Q: The target is the virus protein phiCh1-VP20: MTDRDITEYEEQEWPIEEGETQSEIEYEFLNGGSMKYLVQDPETETIMSFIAPQMGEEEKTQSERQFELNRDSIVAPELTMERWRDLRTADQIGLTNEVSEAIGLDRVLGNAVDSRDHLPDELLPE

The starting minibinder is: SRERERRRAAARRIQRLFRKNSRQFRRDRRSVPDGGDDEDEDAIVREYRQRMDDIQELVAALLSS

Computed backbone of the complex, before any changes:
């Protein structure tokens, strides 16, 4: 009979520190001003709502989805709806693109597609 | 396996489309003057949004099937 002593595994020090997954971006607005943002990965639900909006039941504009992604990804300074409404549309999009890059949104998307057990043939690339 | 390779190819295609759209917008944005013409900005925004809608529709189809 083989007993495994789990003590060795439990004694290991957790190597991940709070905030380790946070990153800094700097965004230059169309008016020439700039802001540094502290960014962290949002919940998976937020990411999926952004990249696959038609799978959700809620009707939202792209601007609303962009706001939600940024709000949930930006730790500081806080992105309020008032600050969002102050942005030119091109800055709303530009900030979203920089935040998306920082959180690896395309990698999360790729993993979601890759993890499907079976894709319909008509949807697969050739 | 062939199915796993197909899934990976689809994933890479979607990743490339997202990145390409972002890079194109970044290039187009540089062409908008600081106090520039709103019509130029509107056109760049419309093109970005159309491409993003297309990408998001494709993602939804791939994930829901």
């Amino acid at each position: 009979m083989t007993d495994r002593d789990i003590t060795e595994y439990e004694e290991q020090e957790w190597p991940i520190e709070e905030g380790e997954t946070q990153s800094e971006i700097e965004y230059e607005f169309l008016n020439g001003g700039s802001m540094k943002y502290l960014v962290q990965d949002p919940e998976t639900e937020t990411i999926m709502s952004f990249i696959a909006p038609q799978m959700g039941e809620e009707e939202k504009t792209q601007s609303e989805r962009q706001f939600e992604l940024n709000r949930d990804s930006i730790v500081a300074p806080e992105l309020t709806m008032e600050r969002w409404r102050d942005l030119r549309t091109a800055d709303q999009i530009g900030l979203t693109n920089e935040v998306s890059e920082a959180i690896g949104l395309d990698r999360v998307l790729g993993n979601a597609v890759d993890s499907r057990d079976h894709l319909p043939d008509e949807l697969l690339p050739e | 396996s062939r199915e796993r390779e197909r899934r990976r190819a689809a994933a890479r295609r979607i990743q490339r489309l997202f990145r390409k759209n972002s890079r194109q917008f970044r290039r187009d944005r540089r062409s908008v003057p600081d106090g520039g013409d709103d019509e130029d900005e509107d056109a760049i925004v419309r093109e970005y949004r159309q491409r993003m809608d297309d990408i998001q529709e494709l993602v939804a189809a791939l994930l829901s099937s």

A: All structures and outcomes here are computed predictions, with no experiment to confirm them.

Q: What does I14L+P33R+Y48W do to the binder?

A: It is predicted to improve binding and becomes the best design so far. R33 forms a salt bridge with target E28 and lies against L30, where proline only grazed target R88. L14 and W48 keep their predecessors' contacts, so arginine's reach may be what helps, though no substitution is isolated.

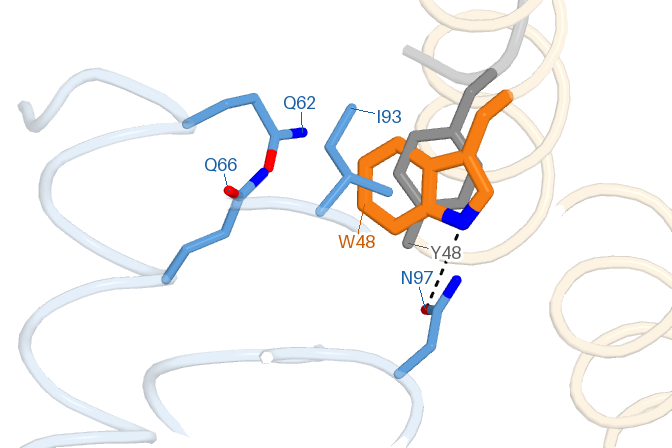
Y48W near target I93 and N97, with the old side chain gray, the new one orange and target residues blue. Dashes in these pictures mark polar contacts in a single prediction; only those that persist from model to model count as bonds in the text.

Q: Building on that, what about A11L+F18V+S65E?

A: It scores about the same, so it is not kept. L11 still meets target G110 and V113. The smaller V18 loses packing against target I51 and L105, and E65 drops a hydrogen bond to target R116, at no apparent net cost.

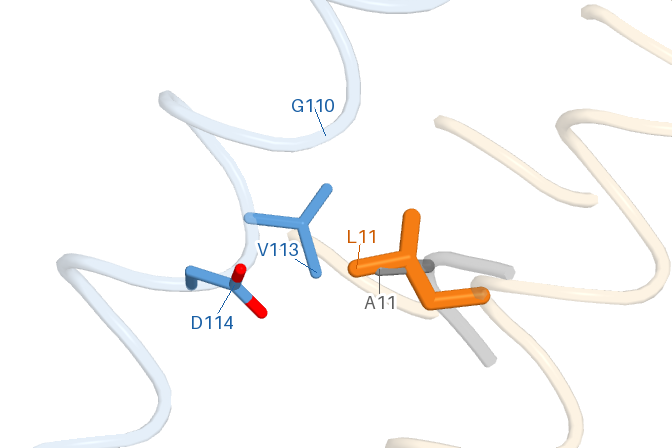
A11L beside target G110, V113 and D114.

Q: And Q15R+F25L+E41D?

A: Predicted binding is far weaker. R15 loses glutamine's hydrogen bond to the backbone of target D106. L25 and D41 both lose contact with target A90, though D41 still pairs with target R88. Looser packing around A90 may contribute, but the three effects cannot be separated.

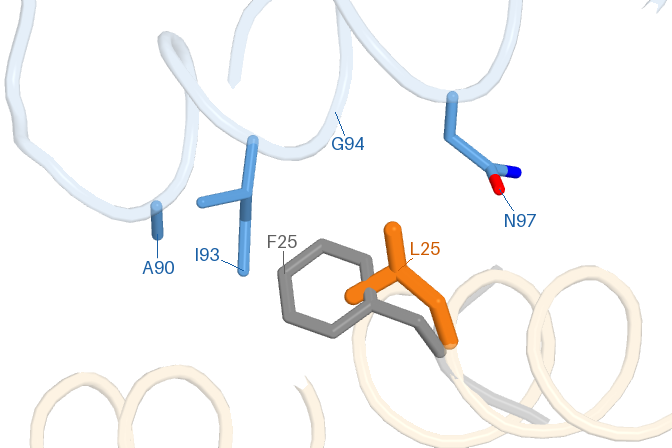
F25L among target A90, I93, G94 and N97.

Q: How does R7L+W48Y+S65A fare?

A: It comes out level and is set aside. L7 extends its contacts from target R116 to D117 and L119. Y48, like tryptophan, touches target I93 and hydrogen-bonds to N97, while A65 keeps the bond to target R116, which needs only the binder's backbone.

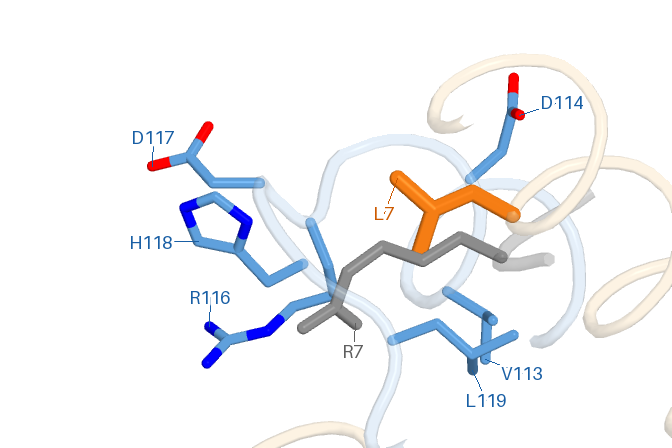
R7L beside target R116, D117 and L119.

Q: What happens with E3V+R8K+D53T?

A: The prediction hardly moves. K8 gives up a salt bridge with target D114, T53 loses a hydrogen bond to target Q62, and V3 replaces a residue that only brushed the target. Neither polar link appears essential.

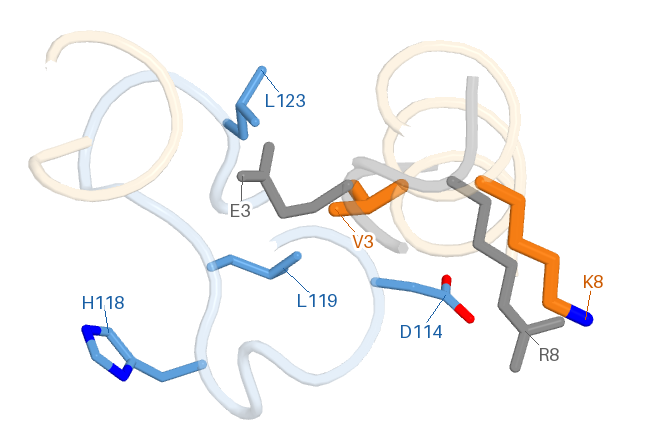
E3V and R8K near target D114 and H118.

Q: What about R2E+A11S+F25Y?

A: Predicted binding is about unchanged. The new hydroxyls of S11 and Y25 bond to the target backbone at G110 and A90, respectively, while binder Q15 loses its bond to target D106. Binder position 2 makes no steady contact either way.

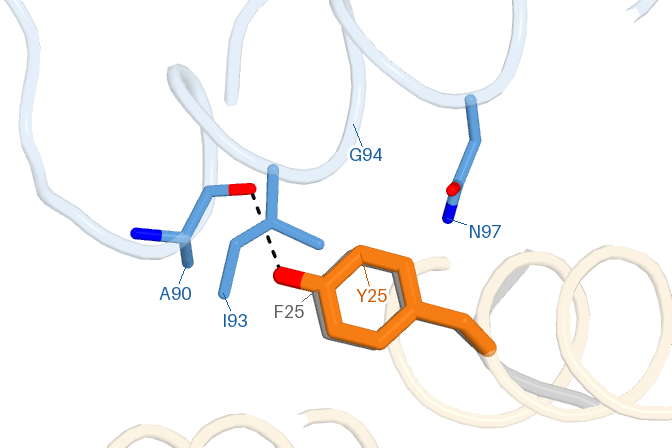
F25Y against target A90, I93 and G94.

Q: What comes of R7L+S22I+R29M?

A: This step scores above the best design so far, and all three substitutions carry forward. M29 trades arginine's polar links to target Y27, E28 and D91 for nonpolar contact with L30 and A90. I22 offers target N97 a larger hydrophobic surface, and L7 lies along target R116, H118 and L119. Since R7L appeared in a neutral step, I22 or M29 seems the likelier source of the gain, which comes despite binder R33 losing its salt bridge.

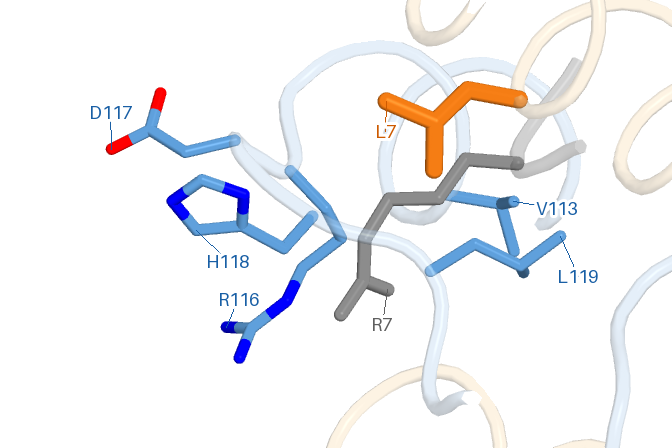
R7L alongside target R116, H118 and L119.

Q: From there, what does R19Y+R33Y+W48H do?

A: It comes out behind in the prediction. Y19 cannot keep the salt bridge with target D106, and the smaller H48 no longer reaches target N97, while Y33 still engages target E28. Either loss could contribute, but neither is tested alone.

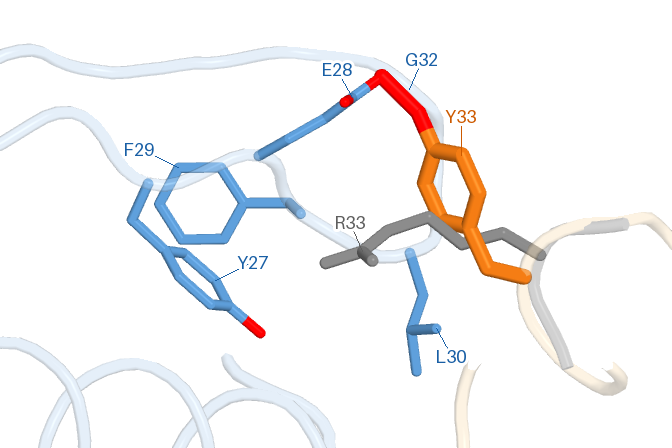
R33Y next to target E28 and L30.

Q: And M29L+R33H+E41N?

A: It scores far below the best design so far. The original residues met target E28, L30, R88 and A90, and neutral asparagine cannot reproduce binder E41's salt bridge. That is only a possible cause, because the variant cannot be placed reliably on the target.

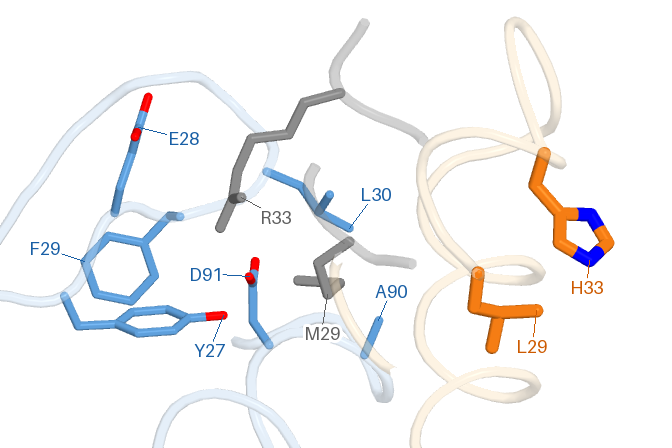
R33H and M29L laid onto the earlier design's pose, near target E28, L30 and A90.

Q: How does F25Y+L62V+S64A compare?

A: It scores about level. Y25 again adds a hydrogen bond to the backbone of target A90 without evident benefit. V62 keeps leucine's contacts with target V113 and L123, and A64 stays on the fringe.

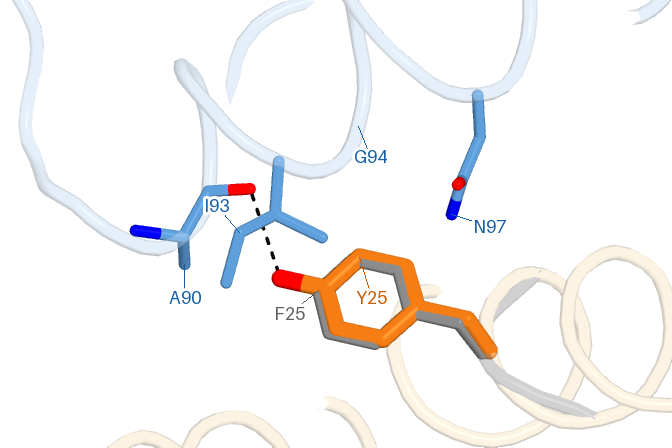
F25Y near target A90, I93, G94 and N97.

Q: What is the effect of R46D+V59A+A60S?

A: Predicted binding stays much the same. A59 retains target I51 but loses L109, while S60 moves from target M55 to A52 and Q54, bonding to the latter's backbone. These changes may offset each other. D46 has no steady partner on the target.

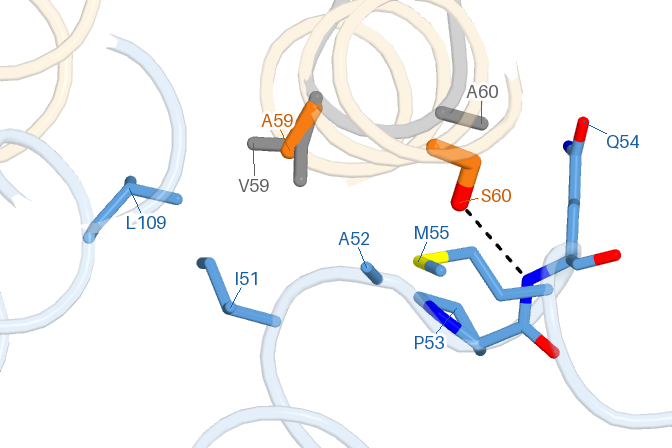
A60S and V59A beside target I51, A52, Q54 and L109.

Q: What about R19K+M29I+S64L?

A: It comes out even in the prediction. K19 preserves the salt bridge with target D106, and I29 the packing against target L30 and A90, as expected from similar chemistry. L64 picks up target M55 as binder L63 loses it.

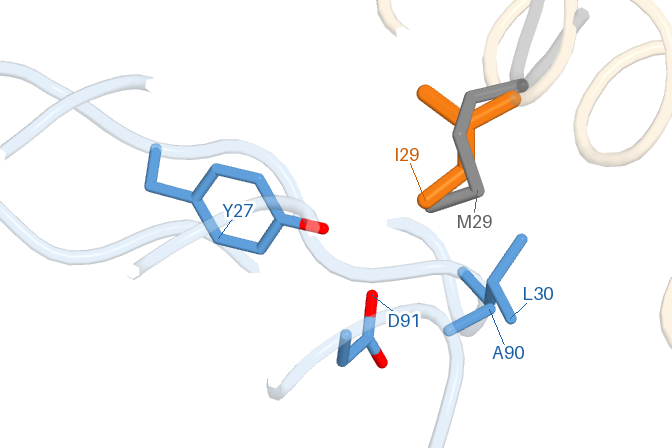
M29I near target L30 and A90.

Q: And Q15G+V59A+L63A?

A: It scores about the same. G15 loses the hydrogen bond to target D106, A59 lets go of target L109, and A63 gives up packing against target M55, A112, V113 and R116. The contacts do not explain why so much trimming is tolerated.

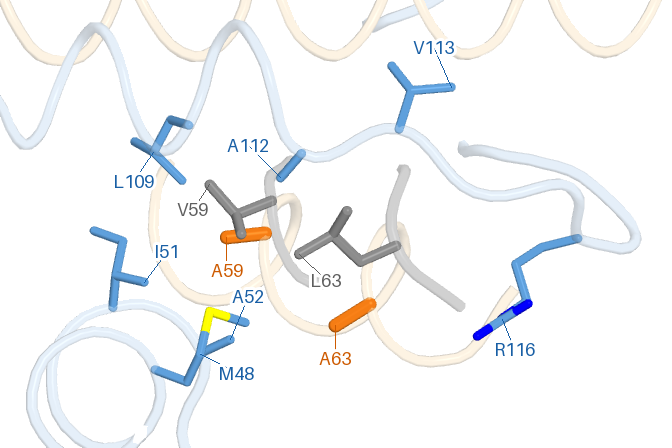
L63A and V59A facing target I51, L109, A112, V113 and R116.

Q: Where does A11R+Q56L+L63I land?

A: It is on a par with the best design so far. R11 adds a salt bridge with target D114, perhaps balancing L56's lost hydrogen bond to the backbone of target F50. Of leucine's partners, I63 retains only target M55.

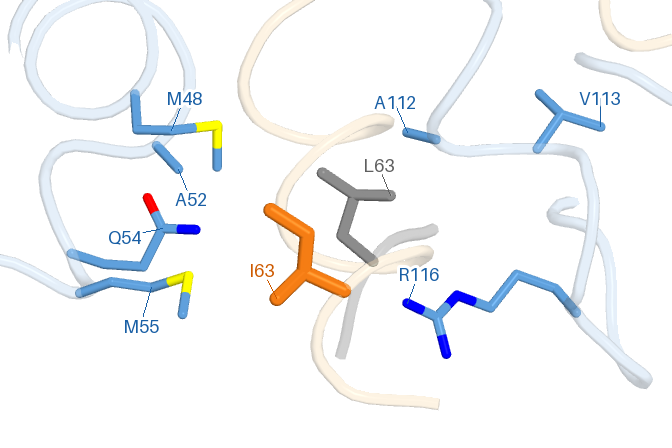
L63I near target M55, A112, V113 and R116.

Q: What does F25T+W48I+S64L do?

A: It leaves predicted binding roughly unchanged. T25 leaves target A90, I93 and G94 for N97, I48 holds only target I93, and L64 reaches target Q54 and M55. New contacts from binder I22 and M29 may compensate for the missing rings.

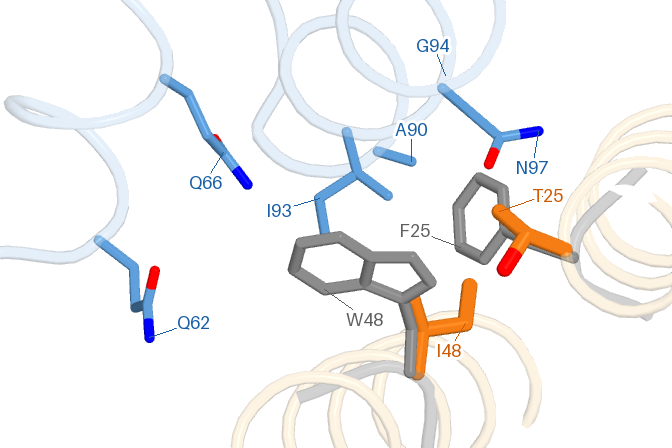
F25T and W48I around target A90, I93 and N97.

Q: How about E3I+L7V+R19G?

A: The prediction shows no real change. I3 loses a hydrogen bond to the backbone of target L119, while V7 stays against target H118 and L119. G19 removes the salt bridge with target D106, suggesting that this loss alone does not explain the earlier drop involving R19Y.

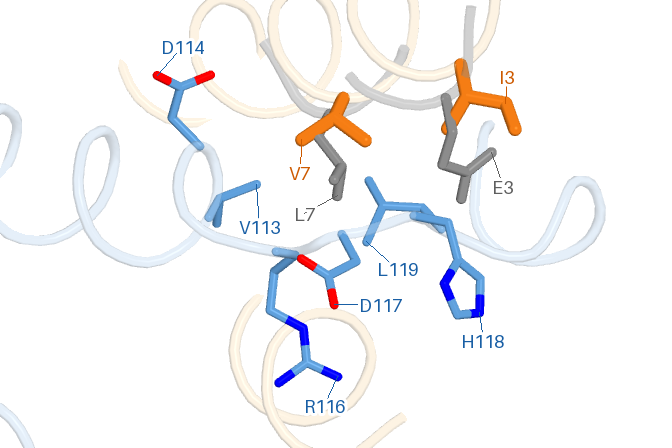
L7V and E3I beside target D114, H118 and L119.

Q: What happens with A11Y+R33Q+Q56K?

A: It is predicted to impair binding severely, and its position on the target is too uncertain to read contacts from. Tyrosine might crowd target G110 and V113, although leucine and arginine fit there. Lysine might sit poorly by target F50, I51 and P53, and R33Q alters a partner of target E28. The cause remains open.

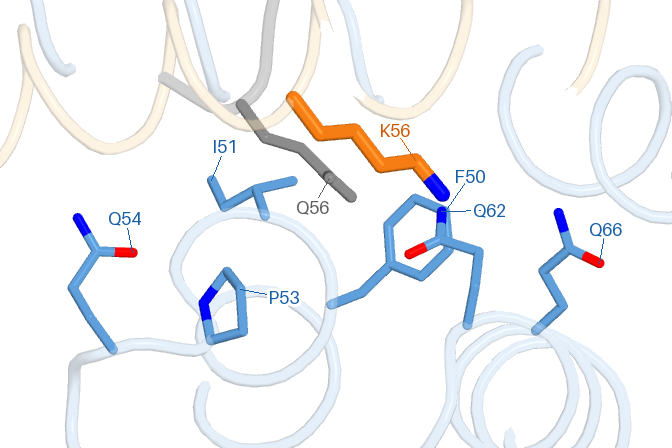
Q56K near target F50, I51 and P53.

Q: And R4Y+I22E+A61I?

A: Predicted binding is weaker. Y4 loses arginine's salt bridge with target D114 and its bonds to the backbone of D114 and R116, while I61 slips off target L123. E22 still touches target N97, but nearby E101 on the target may repel it. Any of these could contribute.

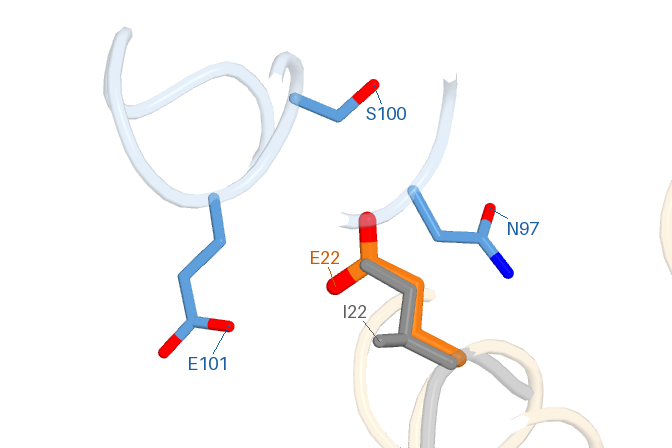
I22E beside target N97, S100 and E101.

Q: How does F18L+V45I+A60V fare?

A: It scores about level. L18 exchanges target I51, S100 and L105 for L109, I45 keeps target T89, A90 and I93, and V60 adds target A52 and Q54. These sites appear to accept different hydrophobic shapes.

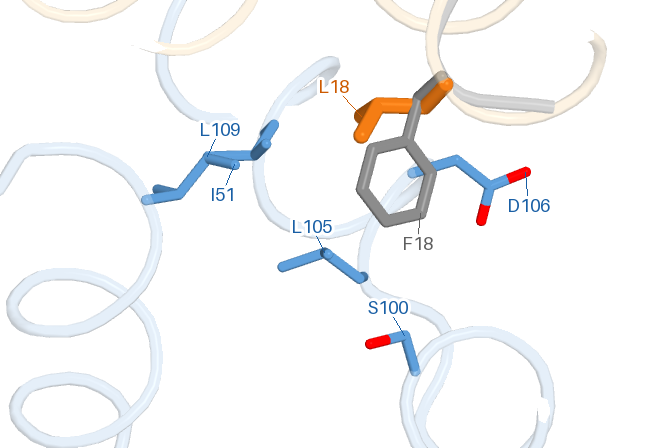
F18L among target I51, L105, D106 and L109.

Q: Which design is best overall?

A: The one carrying I14L+P33R+Y48W and R7L+S22I+R29M, which scores above the start and has a confidently predicted interface: SRERERLRAAARRLQRLFRKNIRQFRRDMRSVRDGGDDEDEDAIVREWRQRMDDIQELVAALLSS

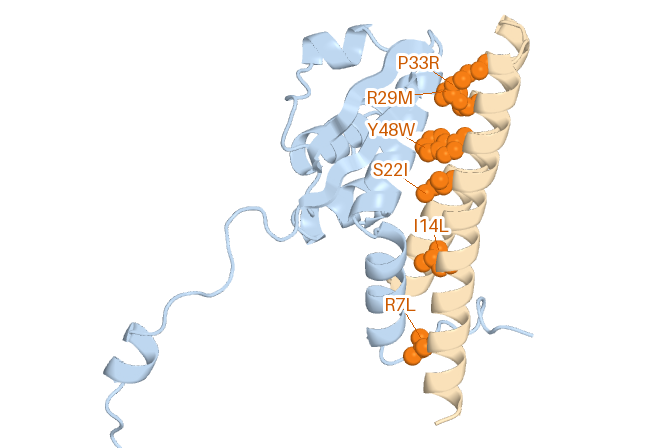
The whole complex, with the target pale blue, the binder pale orange and side chains that differ from the start as orange spheres.

Q: What does this target want from a binder?

A: The predictions favor two helices presenting a broad hydrophobic face. Binder I22, F25, M29, V45 and W48 cover target L30, A90, I93 and N97. Binder L14, F18 and V59 meet the patch around target I51 and L109, while binder L7, L62 and L63 engage the target from V113 to L123. Many of these positions tolerate smaller side chains, and added hydroxyls bring no clear gain.

Around that face, they favor complementary charges: binder R4 at target D114, binder R26 at target E98 and E101, and binder E41 at target R88, with binder R33 reaching target E28. Every step replacing binder E41 or R33 falls behind, always alongside other substitutions, so keeping glutamate and arginine there is prudent. On similarly mixed evidence, the predictions argue against an acid at binder position 22, lysine at 56, and tyrosine at 4 or 11.